The target is a beta-aspartyl-peptidase from the Bacteroidota/Chlorobiota group, and the sequence used here may represent a single domain of the protein.

Target sequence: MITRISLLFLISFSAIAQANSDESSIRNLLAKQNKLWNQGDIPGFMAYYNHSEDLKFIGKNGITQGWDATLARYLKSYPNQEAMGQLTFDIIEVDVTASKTAWVIGKWHLARPKLGDVGGHFTLLLKKVKGKWLIFRDHTS

The site has two parts: a largely hydrophobic helix at the N-terminus, and a set of strands on which aromatic and aliphatic side chains lie among charged ones. The binder is a 94-residue minibinder that meets both parts with two helices and the loop connecting them.

Starting design: SLELELALSEFFIAIAERAIAKNEKKLEELDEIEKENKGNYLKDFKDVVENALVEAKAKLEFFEKAKAELEKMRAEVRREIREERRSGGGGSSQ

All complexes described here are models, and every binding outcome is a prediction drawn from them, not a measurement. Each mutant is made from the best design so far, called the reference, and compared with it. Edited positions always belong to the binder.

## Mutant 1: position 70

The edit L to K at position 70 is expected to reduce affinity. In the reference, this second-helix leucine rests against target I5, while the mutant cannot be placed on the target with confidence. A charged group is probably a poor substitute beside so hydrophobic a helix, and the starting design remains the reference.

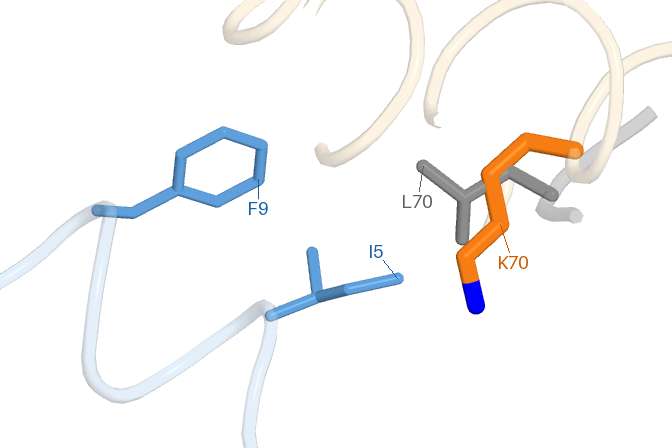
L to K at position 70 beside target I5 and F9, with the old side chain gray, the new one orange and target residues blue, as in all close-ups. Throughout, dashed lines are the polar contacts of just the one model drawn; the description keeps to bonds found in a majority of the models.

## Mutant 2: positions 8, 29 and 63

With L to F at position 8, E to Y at position 29 and F to Y at position 63, predicted affinity rises. In the first helix, binder F8 keeps the leucine's contacts with target F9 and F13, and Y29 grazes target T123 where the glutamate had no stable partner. In the second helix, binder Y63 still lies against target L8 and F9 but also reaches S12 and hydrogen bonds to it. Adding a polar bond without sacrificing ring packing is plausibly helpful, although no edit can be credited alone. All three are carried forward.

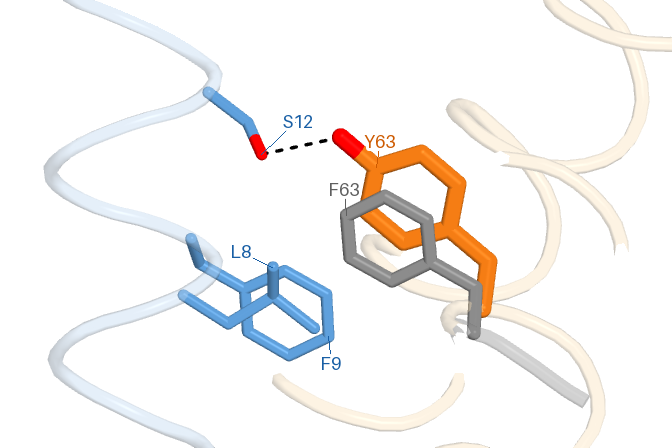
F to Y at position 63, with target L8, F9 and S12.

## Mutant 3: positions 26 and 44

Combining K to F at position 26 with D to R at position 44 is strongly disfavored by the calculation. Binder K26 had formed salt bridges with target E93 and D95 and leaned on W103, while binder D44 had paired with target R137. The edits remove these charge pairs and put an arginine opposite an arginine, and no reliable binding mode emerges. Repulsion and the bulk of the new ring are both possible causes, and neither edit is kept.

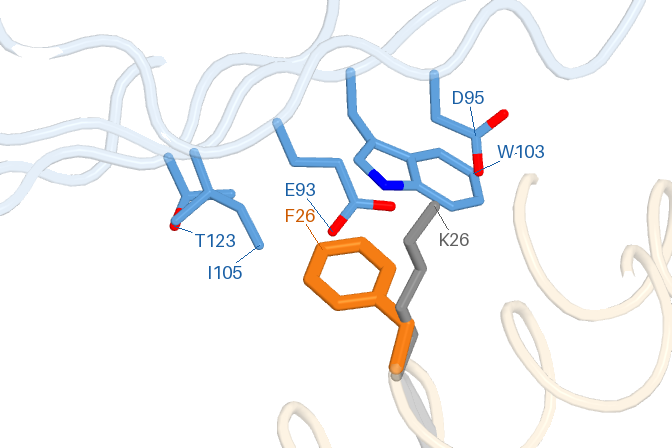
K to F at position 26, with target E93, D95, W103, I105 and T123.

## Mutant 4: position 12

Changing F to L at position 12 gives a mutant predicted to bind worse. The phenylalanine, in the first helix, spans target F9, S12, F13 and I16. Leucine reaches only F9 and S12, and binder Y63 also loses its hold on target F9. The larger ring seems necessary to cover this stretch of helix, and it stays.

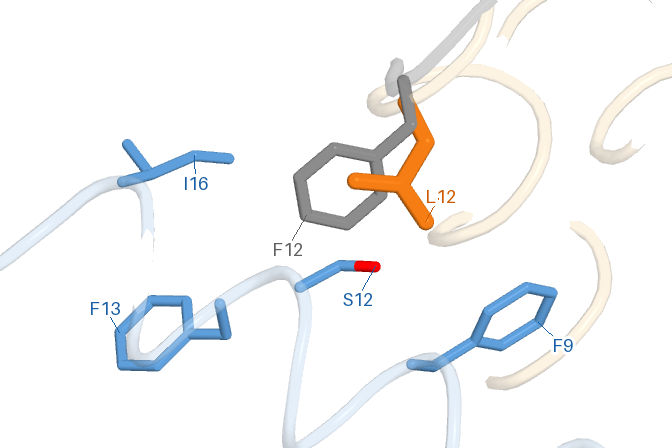
F to L at position 12, with target F9, S12, F13 and I16.

## Mutant 5: position 45

The mutant with F to I at position 45 underperforms in silico. From the second helix, binder F45 lies across target W103, T123, L124, L125 and R137, whereas isoleucine misses T123 and L124. Its branching close to the backbone may suit both the helix and this surface poorly. The reference is unchanged.

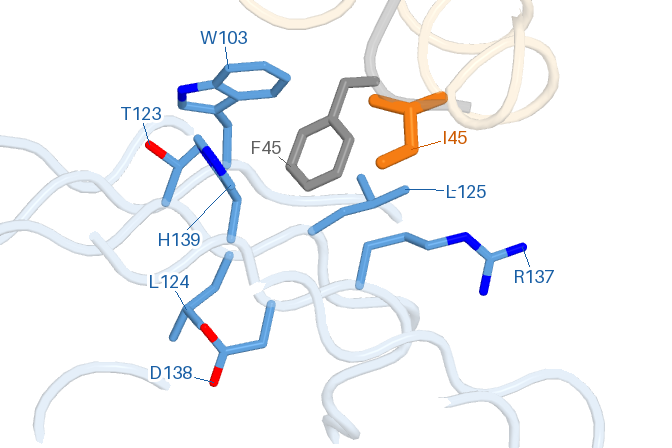
F to I at position 45, with target W103, T123, L124, L125 and R137.

## Mutant 6: position 30

Predicted affinity falls sharply with L to A at position 30. The first-helix leucine sits against target W103, and with alanine the model yields no dependable complex. A methyl group presumably leaves the tryptophan poorly covered, though the leucine may also support the binder's own fold. It is retained.

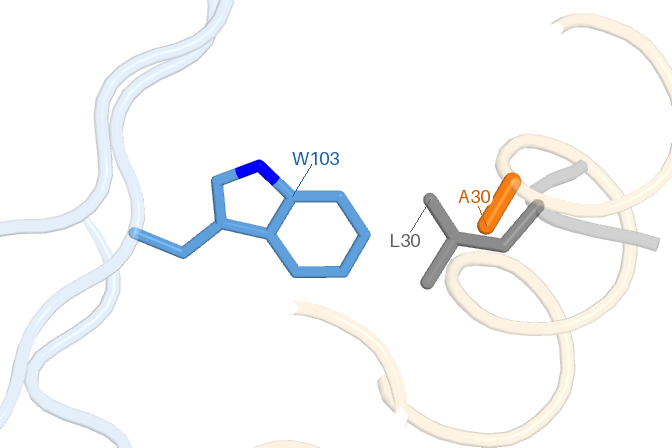
L to A at position 30, with target W103.

## Mutant 7: positions 23 and 66

Together, N to L at position 23 and A to P at position 66 are expected to reduce affinity. Binder N23 only brushes target D95, and leucine settles against T97 instead. Binder A66 lightly touches target I5 and L8; proline keeps only the touch on I5, and binder L70 loses contact with target F9. Proline may distort the second helix, but the two effects cannot be separated, and both edits are dropped.

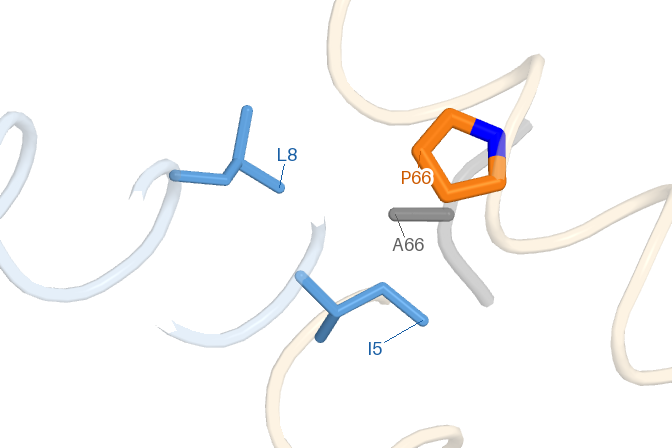
A to P at position 66, with target I5 and L8.

## Mutant 8: position 52

The edit A to P at position 52 is predicted to make binding much worse. The alanine makes only glancing contact with target T97, yet its replacement leaves the binder's placement uncertain. Proline lacks the backbone hydrogen that a helix needs, so disruption of the second helix is the likelier explanation. The reference stands.

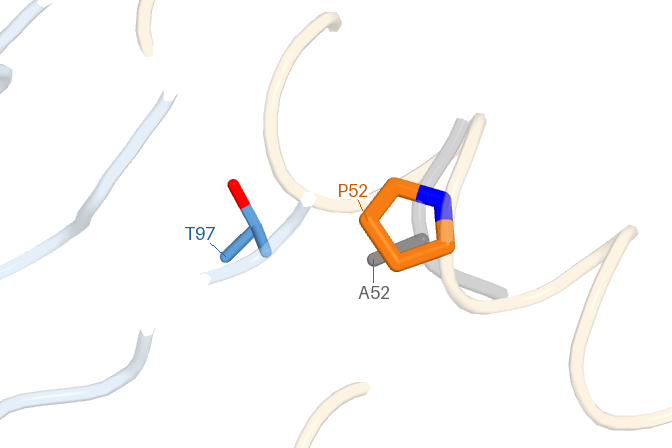
A to P at position 52, with target T97.

## Mutant 9: position 33

The calculation favors I to Q at position 33. Isoleucine, late in the first helix, rests on target H139, which glutamine only skims, and binder Y63 loses its contact with target L8. These contacts do not explain the gain, though a polar residue may be more comfortable at a partly exposed position. This mutant becomes the reference.

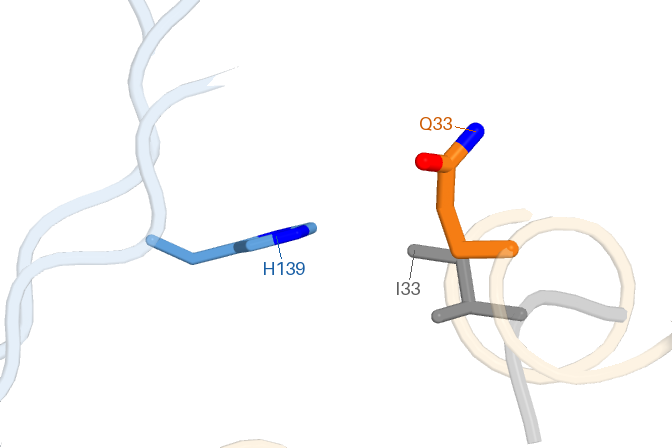
I to Q at position 33, with target H139.

## Mutant 10: positions 45 and 52

A mutant carrying F to Y at position 45 and A to Y at position 52 is predicted to bind worse. Binder Y45 hydrogen bonds to the backbone of target T123 and R137 but gives up the phenylalanine's contacts with L124 and H139. Binder Y52 presses more fully on target T97, and binder K22 gains a salt bridge to target E93. The added bulk may cost more than the new bonds return, although which tyrosine is responsible is unclear. Neither is adopted.

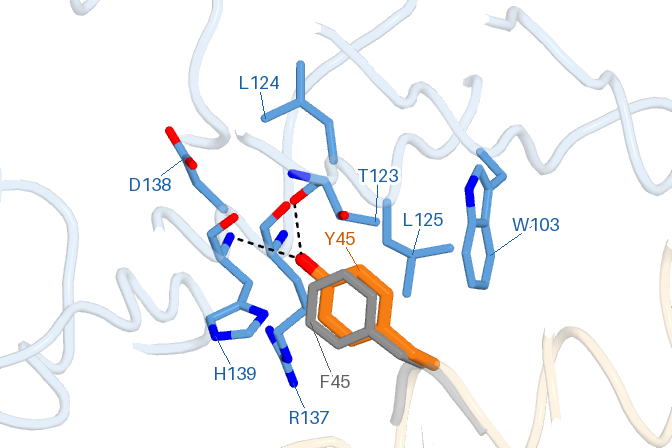
F to Y at position 45, with target T123, L124, R137, H139 and their neighbors.

## Mutant 11: position 26

The edit K to M at position 26 is expected to enhance affinity. Methionine forfeits the lysine's salt bridges with target E93 and D95, but keeps W103 and extends to I105. Around it, binder K22 now pairs with target E93 and binder I15 meets target I16, while binder L30 and V49 leave target W103.

A flexible nonpolar chain apparently suits this spot when a nearby lysine can attend to the acidic residues. Loss of the charge at position 26 is therefore unlikely to account by itself for mutant 3. The methionine is carried forward.

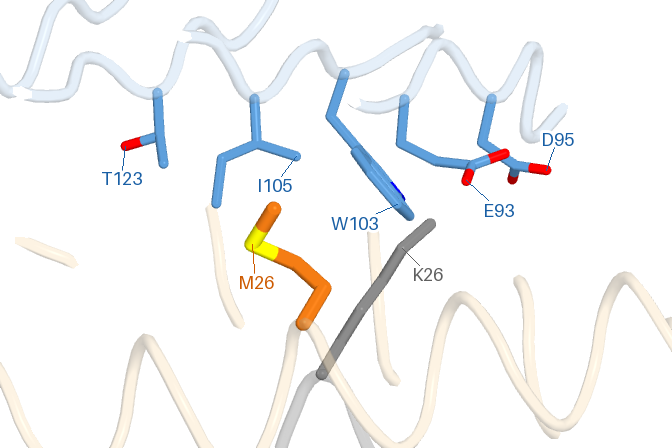
K to M at position 26, with target E93, D95, W103 and I105.

## Mutant 12: position 45

With F to H at position 45, predicted affinity is essentially unchanged. Histidine holds target L125 and R137 but loses T123 and L124, while binder M26 picks up T123. Isoleucine lost the same contacts and fared worse, so side-chain shape, or compensation by M26 in this newer reference, may make the difference. The reference keeps F45.

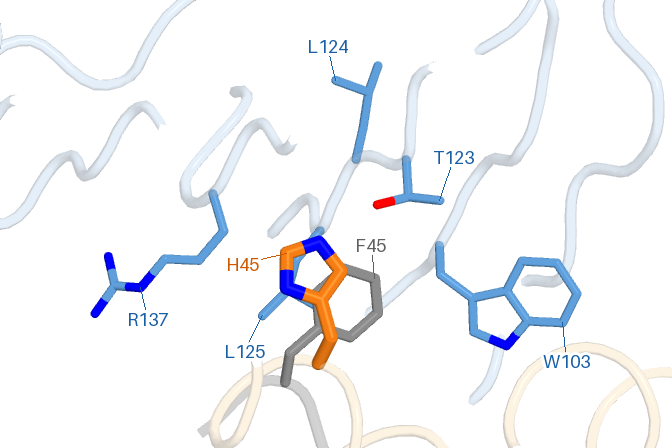
F to H at position 45, with target T123, L124, L125 and R137.

## Mutant 13: position 22

Replacing K with F at position 22 underperforms by a wide margin in silico. This first-helix lysine forms salt bridges with target E93 and D95, hydrogen bonds to the backbone of V94 and lies against W103. Phenylalanine can supply none of the polar interactions, and the complex is no longer modeled with confidence. With position 26 now neutral, K22 appears to be the main partner of the acidic patch, and it is kept.

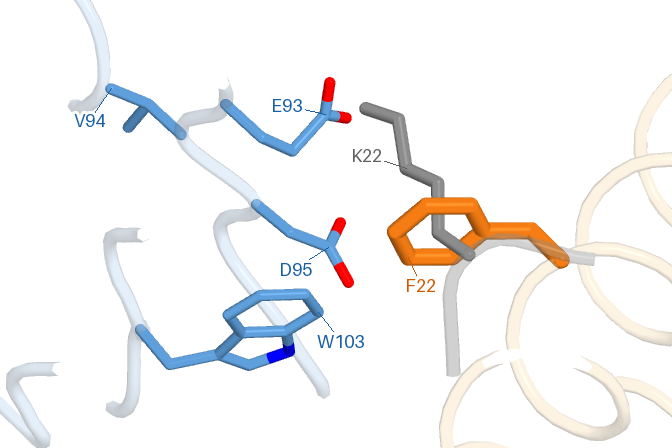
K to F at position 22, with target E93, V94, D95 and W103.

## Mutant 14: position 52

The edit A to V at position 52 is disfavored by the calculation. Both residues contact target T97, so the contacts offer no explanation. Valine is bulkier and a poorer helix former, and the results with proline and, less directly, tyrosine also fit a preference for a small, helix-favoring residue. Alanine remains.

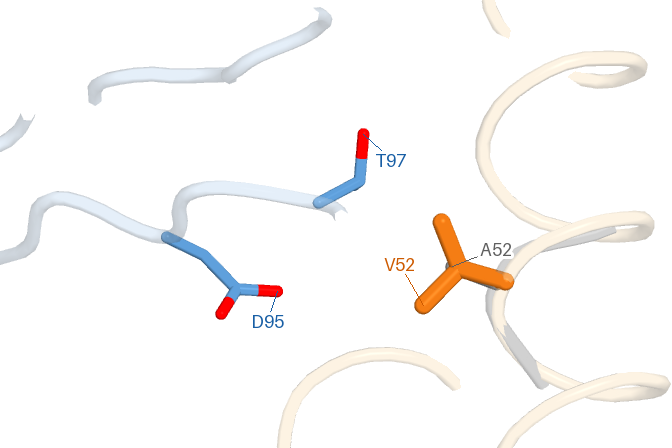
A to V at position 52, with target D95 and T97.

## Mutant 15: position 45

The mutant with F to M at position 45 performs about as well as the reference in silico. Methionine preserves the contacts with target T123, L124, L125 and R137, and binder M26 again gains T123. An aromatic ring thus seems dispensable here, but the edit brings no advantage and is not adopted.

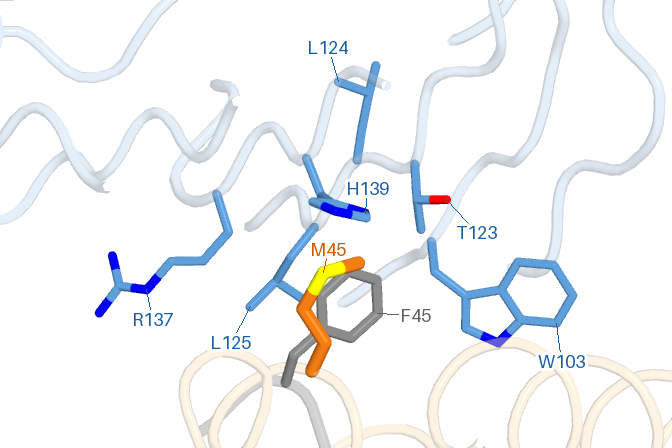
F to M at position 45, with target T123, L124, L125 and R137.

## Mutant 16: positions 37 and 41

With N to R at position 37 and Y to Q at position 41, the mutant is predicted to bind better. Both positions lie in the binder's connecting loop. Asparagine had no lasting target contact, whereas arginine hydrogen bonds to target H139. Glutamine keeps the tyrosine's contact with target I58 and adds I63. Long, flexible polar chains may fit this edge of the site well, though their separate contributions are unknown. Both edits are kept.

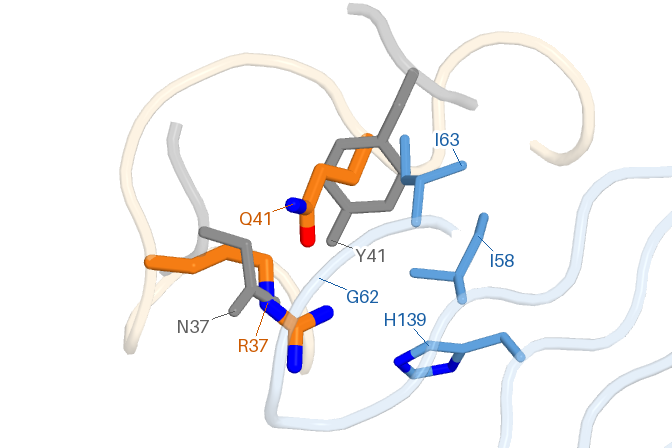
Y to Q at position 41 and N to R at position 37, with target I58, G62, I63 and H139.

## The final design and what the target favors

Mutant 16 is the best design overall. It carries F8, M26, Y29, Q33, R37, Q41 and Y63, has a confidently modeled interface, and is predicted to bind far better than the starting design.

Final design: SLELELAFSEFFIAIAERAIAKNEKMLEYLDEQEKERKGNQLKDFKDVVENALVEAKAKLEFYEKAKAELEKMRAEVRREIREERRSGGGGSSQ

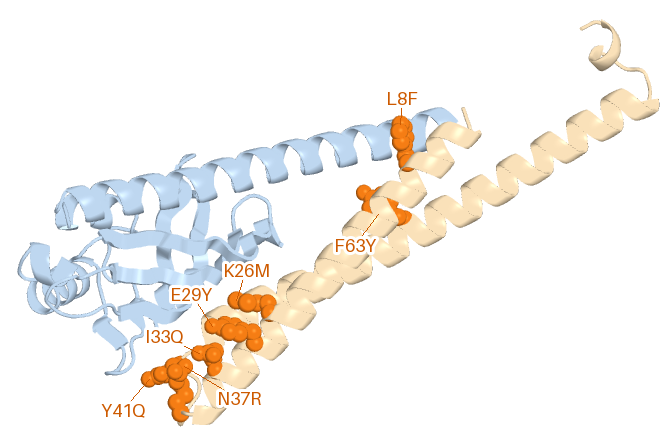
The whole final complex, with the target pale blue, the binder pale orange and side chains that differ from the start as orange spheres.

Against the target's N-terminal helix, the predictions favor broad hydrophobic coverage: phenylalanine at binder position 12 and leucine at position 70. They also accommodate F8 and a Y63 that hydrogen bonds to target S12, although these were tested only as part of a group.

On the strands, the predictions favor lysine at binder position 22 for target E93 and D95, methionine at position 26 for W103, and leucine over alanine at position 30. Binder D44 stays paired with target R137. Position 45, over target L125 and R137, accepts phenylalanine, methionine or histidine, while position 52, beside target T97, does best with alanine. Toward target H139, I58 and I63, long polar side chains are favored at position 33 and, jointly, at positions 37 and 41.

The calculations argue against proline within the second helix, beta-branched residues at positions 45 and 52, a charge at position 70, smaller side chains at positions 12 and 30, and above all against leaving the target's acidic patch without a positively charged partner.